# Substitutions in a nanobody designed against RNA pyrophosphohydrolase

The target is RNA pyrophosphohydrolase from Bacilli.

Target sequence: MKEYRQNVAAIILNKENKIWLAKRADGMNWGFPQGGIEAGENPESAIIRELSEEIGTKNFEIIGQYPGTLKYDFPKDMKFPTWTYAGQEQHYFLVRLDEQAKIDLESHPEEIEFSSYQFLSLTEILKIDFGFKS

Starting nanobody, numbered sequentially along the chain: EVQLVESGGGVVQPGGSLRLSCAASGSFGHLIMVYWYRQAAGIERELIATIFDDGRINYVDSVKGRFTISRDNSENTMYLQMNSLRAEDTGLYYCAALYQGIFGQKDYWGQGTLVTVSS

A model of the two together, with the target as the first chain:
């Protein structure tokens, strides 16, 4: 049986069902909030912690979880005494911000992940060049 | 898209040191981990070291204690410090990096830099 390193990510909607999309502090990447699951957490508690840390609010509701995951297998010859994972597994959550939520990307100034954000419709997101064109 | 370019390879005597660099350009999401591989002539690639976004590091036994993997987030550059080099360390050294993008995870590979350890 293969064991995977567990991570979580959120797709965040506002009251108009637009999708939160952020530019990373390194200036080139678009992304969703994400992070690893820590000892003693389940995926839900992990995403609550990650959102609080990365976007500075707990005023949101988890409205769903994608029933599958995305997996990436590590190389087959990766055999280290202290590392037994076969790969990494990402759990996705759908989250709706409360109307009163205040996003603060700098609430944890030593851990700033994102430099800016927008709420975009799906159509607008599909027009963004994510760097996967030729 | 991410491009990885290795540098720092060369010819060195046994017992010597080299520092390899892996410079990343472009962008595709969050860097999850960096791998270093090496390949001697006629042999399959060997995974020798990894470093994860949470700071965890792994080495194979043949390089443990001699090689140190690190990264410099301010420069988008990853390093492999190789000390106490031996003839059996001769080979082509590749870096690779795994990124989490919006639509999935993807790894990228460099073209390699040659290290020759000869007396």
């Amino acid at each position: 049986m293969k064991e995977y390193r567990q991570n979580v990510a959120a797709i965040i909607l506002n009251k108009e069902n637009k999708i939160w999309l952020a530019k990373r502090a390194d200036g080139m990447n678009w992304g969703f909030p994400q992070g690893g699951i820590e000892a003693g957490e389940n995926p839900e508690s992990a995403i609550i912690r990650e959102l609080s840390e990365e976007i500075g609010t707990k005023n949101f509701e988890i409205i769903g979880q994608y029933p599958g995951t995305l997996k990436y297998d590590f190389p087959k010859d990766m055999k280290f005494p202290t590392w037994t994972y076969a790969g990494q597994e990402q759990h996705y959550f759908l989250v709706r911000l409360d109307e009163q939520a205040k996003i603060d990307l700098e609430s944890h100034p030593e851990e700033i992940e994102f430099s800016s954000y927008q709420f975009l419709s799906l159509t607008e997101i599909l027009k963004i060049d994510f760097g996967f064109k030729s | 898209e991410v491009q990885l370019v290795e540098s720092g390879g060369g010819v060195v005597q046994p017992g010597g040191s080299l520092r390899l660099s892996c410079a990343a350009s472009g962008s595709f999401g969050h860097l999850i981990m960096v791998y270093w591989y090496r390949q001697a002539a006629g042999i399959e690639r060997e995974l020798i070291a990894t470093i994860f976004d949470d700071g965890r590091i792994n080495y194979v036994d043949s390089v443990k204690g001699r090689f140190t993997i690190s990264r410099d987030n301010s420069e988008n550059t990853m390093y492999l410090q190789m000390n106490s080099l031996r003839a059996e360390d001769t080979g082509l050294y590749y870096c690779a990096a795994l990124y989490q993008g919006i639509f999935g995870q993807k790894d990228y590979w460099g073209q390699g830099t040659l290290v020759t350890v000869s007396s």

All structures and effects on binding described here come from computation rather than experiment.

## N to D at position 58 and G to R at position 101

The first mutant combines N to D at position 58 in CDR2 with G to R at position 101 in CDR3, and is predicted to bind more tightly than the starting nanobody. Where N58 rests against target F80 and W83, D58 forms a hydrogen bond to target T82. Neither residue at position 101 makes a persistent contact. The binder also shifts, bringing its I102 against target I125 and its Q105 against target Q90, while some other packing is lost. The gain cannot be assigned to either substitution alone, and both pass into the current lead.

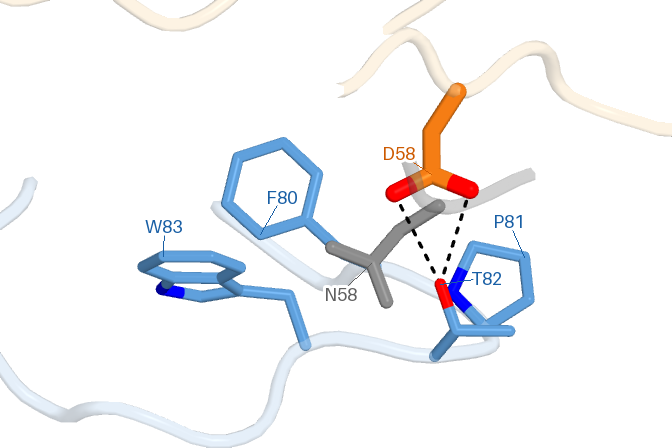
N to D at position 58 beside target F80, T82 and W83, with the old side chain in gray, the new one in orange and target residues in blue. Dashes in these pictures mark polar contacts in a single prediction; the text goes by what most predictions agree on, which may be fewer bonds.

## R to H at position 56

Predicted affinity is essentially unchanged by R to H at position 56 in CDR2. The arginine hydrogen-bonds to target T82 and lies against target W83, whereas histidine keeps only the W83 contact. Binder D58 gains hydrogen bonds to the backbone of both target residues, which may compensate. The lead retains arginine.

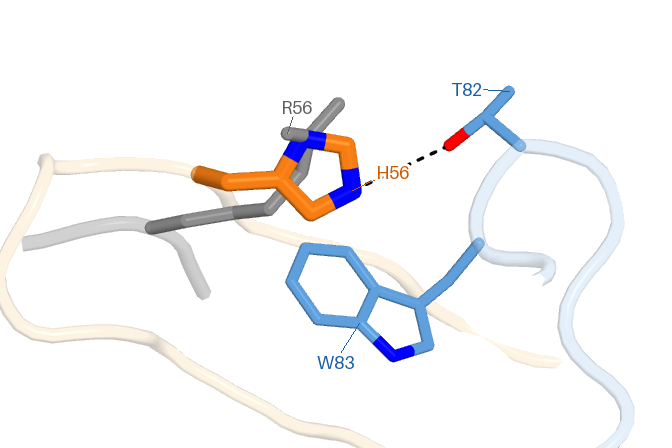
R to H at position 56, with target T82 and W83.

## D to Q at position 53

D to Q at position 53 in CDR2 is expected to reduce affinity. The aspartate forms a salt bridge with target R5, which a neutral amide cannot reproduce. Loss of the charge is a plausible cause, although the mutant cannot be placed reliably on the target.

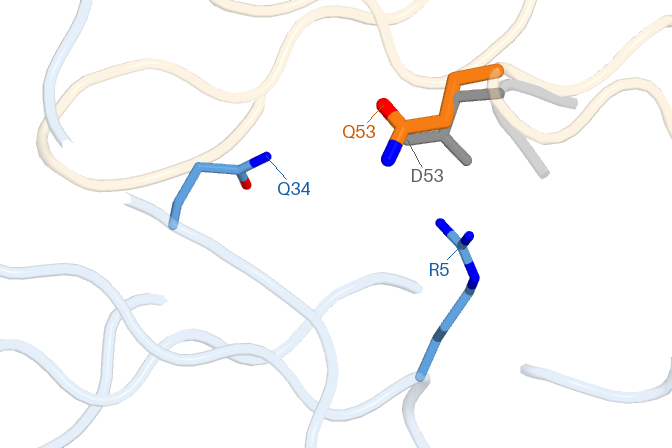
D to Q at position 53, overlaid on the lead's pose near target R5 and Q34.

## G to I at position 29

A predicted loss follows from G to I at position 29 in CDR1. The glycine only grazes target N29 and W30, and the mutant's binding geometry is uncertain. A bulky, branched side chain may lack room here, or may restrict a backbone conformation that glycine permits.

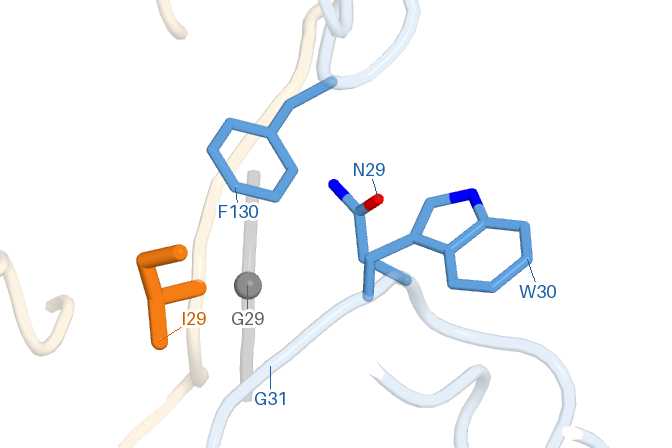
G to I at position 29, overlaid on the lead's pose near target N29, W30 and F130.

## G to S at position 29 and D to E at position 107

The mutant carrying G to S at position 29 and D to E at position 107 is predicted to bind more weakly. Binder S29 brushes target R24, while the longer acid in CDR3 gives up the hydrogen bond to target Y72 and lies against target P75. The binder moves, losing hydrogen bonds from its H30 to target R24 and from its Q100 to target Q90. Either substitution could be responsible.

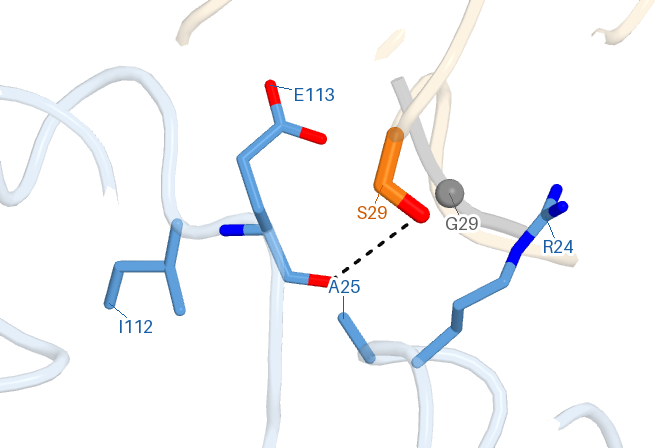
G to S at position 29 near target R24 and A25, with the earlier binder overlaid on the new pose.

## Q to V at position 100 and F to V at position 103

Together, Q to V at position 100 and F to V at position 103 produce a large predicted loss. In the current lead, Q100 hydrogen-bonds to target Q90 and Y92, and F103 meets the hydrophobic target residues I125 and L126. A valine side chain can neither form those bonds nor match the reach of a phenyl ring. No dependable model of the complex emerges, and the effects of the two CDR3 changes cannot be separated.

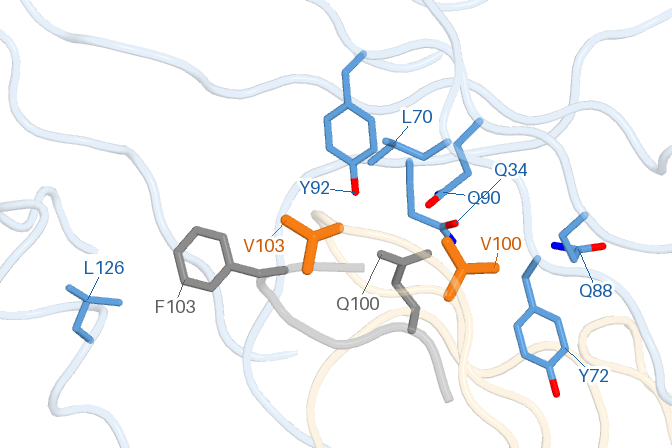
Q to V at position 100 and F to V at position 103, overlaid on the lead's pose near target Q90, Y92 and L126.

## S to Y at position 27

S to Y at position 27 in CDR1 is predicted to be neutral. Serine scarcely reaches target N29, whereas the tyrosine ring lies against target N29, W30 and I128. The added contact brings no evident benefit, so serine stays.

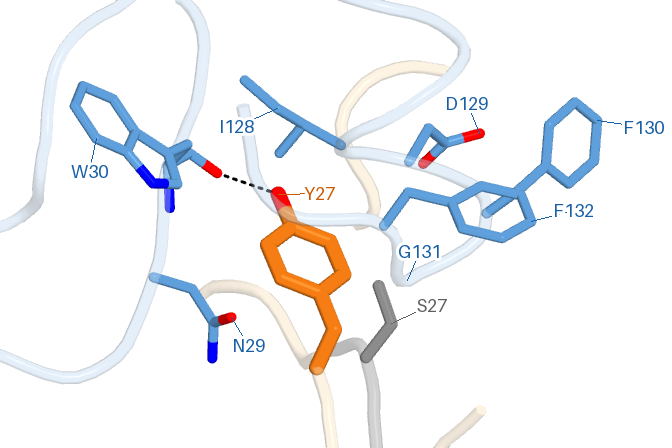
S to Y at position 27, with target N29, W30 and I128.

## Q to S at position 105

With Q to S at position 105 in CDR3, the nanobody is predicted to bind more weakly. Glutamine extends along target Q88 and Q90. Serine is probably too short to do the same, though its contacts cannot be modelled with confidence.

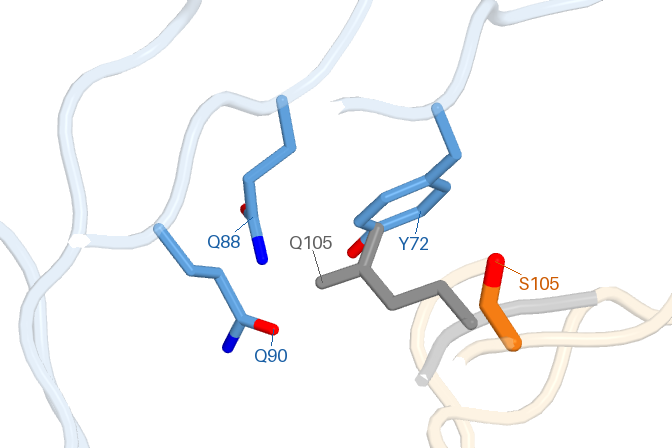
Q to S at position 105, with target Y72, Q88 and Q90.

## G to Q at position 26

Little change in affinity is expected from G to Q at position 26 in CDR1. Glycine has no stable partner, and glutamine reaches target F132. That contact may be offset in CDR3, where Q100 loses its hydrogen bond to target Y92 and Q105 leaves target Q90. The substitution is not kept.

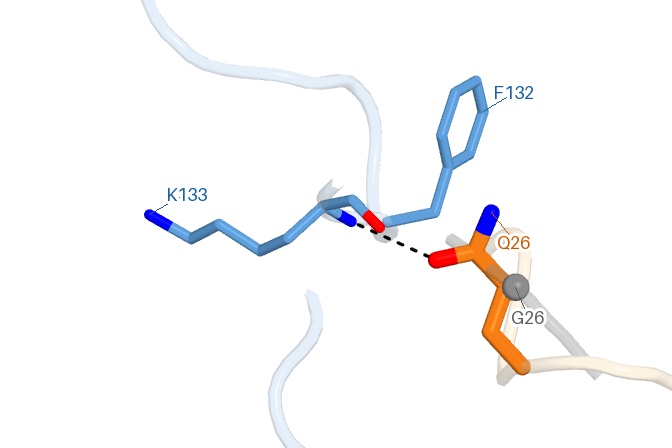
G to Q at position 26 near target F132 and K133, with the earlier binder overlaid on the new pose.

## G to F at position 26

G to F at position 26 leaves predicted binding about where it was. The ring only skims target N29, while binder Q100 loses its bond to target Y92 and binder I102 parts from target I125. Neither the polar nor the aromatic replacement improves on glycine, which remains in the lead.

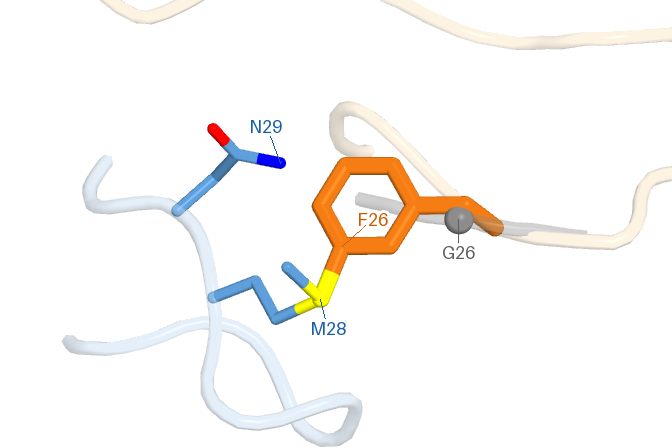
G to F at position 26 near target M28 and N29, with the earlier binder overlaid on the new pose.

## Q to T at position 105

Q to T at position 105 gives a predicted loss. The mutant has no reliable placement, but threonine, like serine, is shorter than the glutamine that spans target Q88 and Q90. Both results suggest that polarity cannot make up for lost reach.

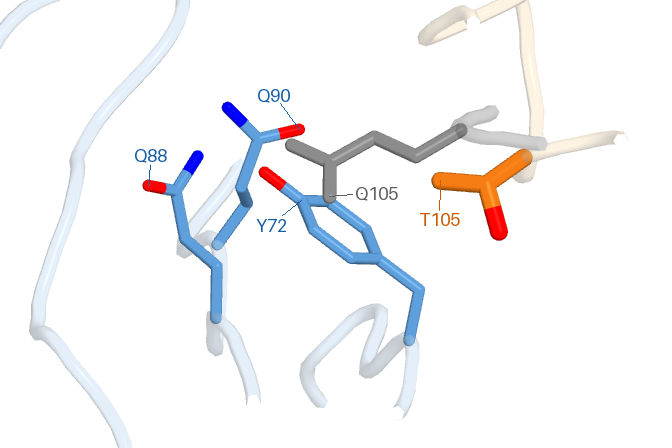
Q to T at position 105, with target Y72, Q88 and Q90.

## F to W at position 103

Substituting F to W at position 103 in CDR3 is expected to reduce affinity. Phenylalanine fits against target I125 and L126, and the larger indole may be hard to accommodate there. This explanation is tentative because the mutant's pose is unresolved.

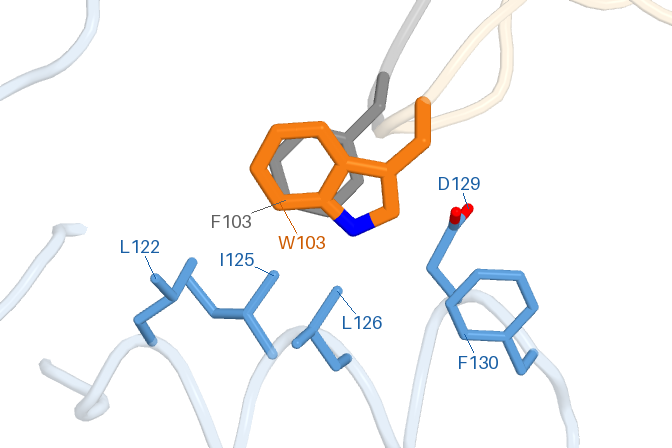
F to W at position 103, with target I125, L126 and F130.

## G to V at position 104

Weaker binding is predicted for G to V at position 104 in CDR3. Glycine lightly touches target Y92, whereas valine finds no lasting contact. The binder shifts and its neighboring Q105 loses target Q88 and Q90, suggesting that the branched side chain disturbs how the loop sits.

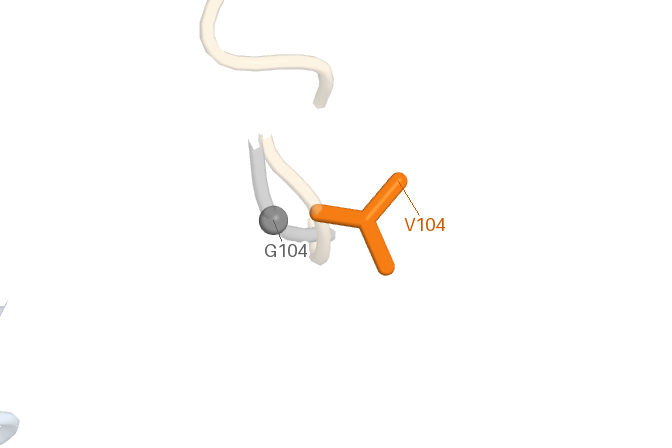
G to V at position 104, with no target residue near enough to be drawn.

## F to M at position 52

F to M at position 52 in CDR2 is expected to enhance affinity. In the current lead phenylalanine contacts target W83, while methionine reaches both W83 and R5, perhaps because a flexible chain fits between them better than a rigid ring. Hydrogen bonds appear from binder Y35 to target Y72 and from binder Q105 to target Q88, and binder M33 moves from target F74 to W83. The salt bridge from binder D53 to target R5 is lost, so that pairing may not fully explain the earlier result at position 53. This mutant becomes the current lead.

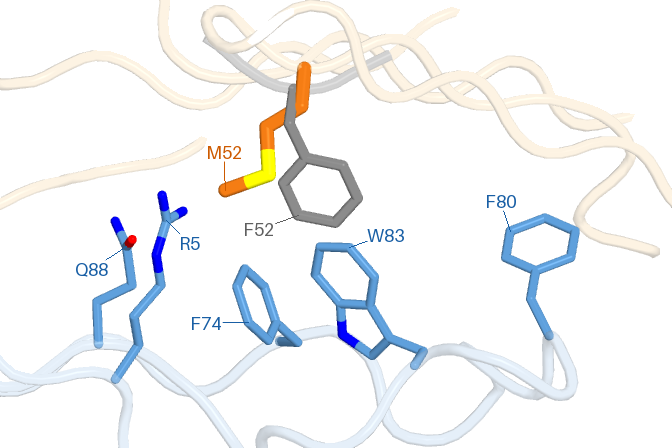
F to M at position 52, with target R5, F74 and W83.

## Q to M at position 105

Q to M at position 105 brings a predicted gain. Methionine gives up the hydrogen bond to target Q88 but still lies along target Q88 and Q90, and adds contact with target K71 and Y72. Taken with the serine and threonine mutants, this suggests that length and packing matter more here than hydrogen bonding. Elsewhere, binder F28 gains a backbone hydrogen bond with target W30, while binder R45 loses a salt bridge to target D77. The substitution is carried forward.

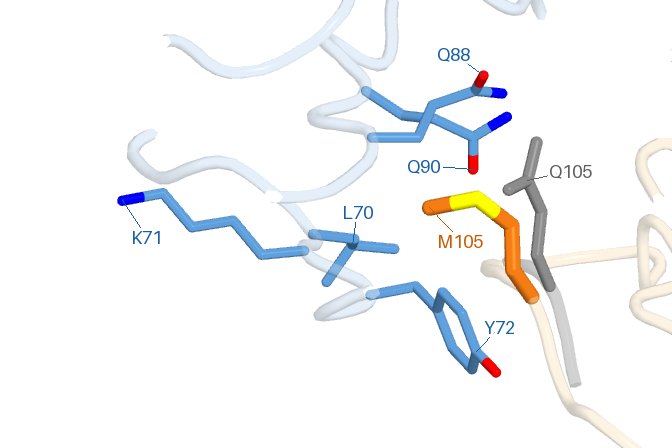
Q to M at position 105, with target K71, Y72, Q88 and Q90.

## G to S at position 104 and D to E at position 107

Combining G to S at position 104 with D to E at position 107 is expected to reduce affinity. The backbone of G104 hydrogen-bonds to target Y92, whereas serine makes only glancing contact with target L70 and Y92. E107 keeps the hydrogen bond to target Y72 but not the packing. Despite some new contacts elsewhere, binder F28 and Y35 lose their bonds to target W30 and Y72, respectively. Neither substitution is tested alone, and neither is kept.

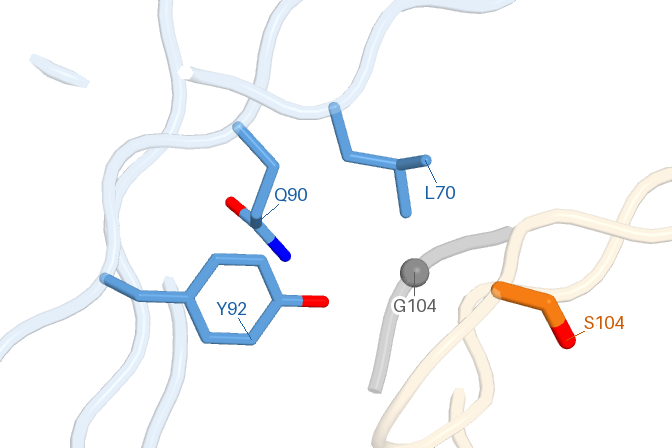
G to S at position 104, with target L70, Q90 and Y92.

## The final design

The best design overall carries F to M at position 52, N to D at position 58, G to R at position 101 and Q to M at position 105. It shows a large predicted gain over the start, with moderate confidence in the modelled interface.

Final sequence: EVQLVESGGGVVQPGGSLRLSCAASGSFGHLIMVYWYRQAAGIERELIATIMDDGRIDYVDSVKGRFTISRDNSENTMYLQMNSLRAEDTGLYYCAALYQRIFGMKDYWGQGTLVTVSS

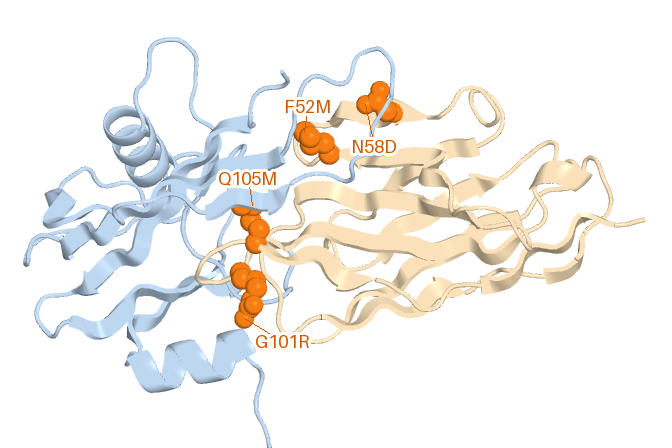
The whole final complex, with the target in pale blue, the binder in pale orange and the side chains that differ from the start as orange spheres.

## What the target wants from a binder

The predictions favor a CDR3 that combines hydrogen bonds with hydrophobic packing. Binder Q100 bonds to target Q90 and Y92, and binder D107 to target Y72. Binder I102 and F103 supply nonpolar surface against target I11, F32, Y92 and I125, and position 105 does best with the long, unbranched methionine. Binder R101 pairs with target D129 in the final model, although its contribution is never separated from that of D58.

In CDR2, the models favor flexible methionine at position 52, against target R5, F74 and W83. They place the acids at positions 53 and 54 beside target R5, and binder R56 against target T82 and W83. Binder M33, Y35, L47, T50 and V60 cover more of the target loop from F74 to W83, while binder F28 pairs with the backbone of target W30.

The predictions argue against short side chains at position 105, glutamine at 53, tryptophan at 103, paired valines at 100 and 103, and branched replacements for the glycines at 29 and 104. Glutamate at 107 is disfavored in both combinations tried, though never isolated. Larger side chains at positions 26 and 27 are tolerated but bring no predicted gain.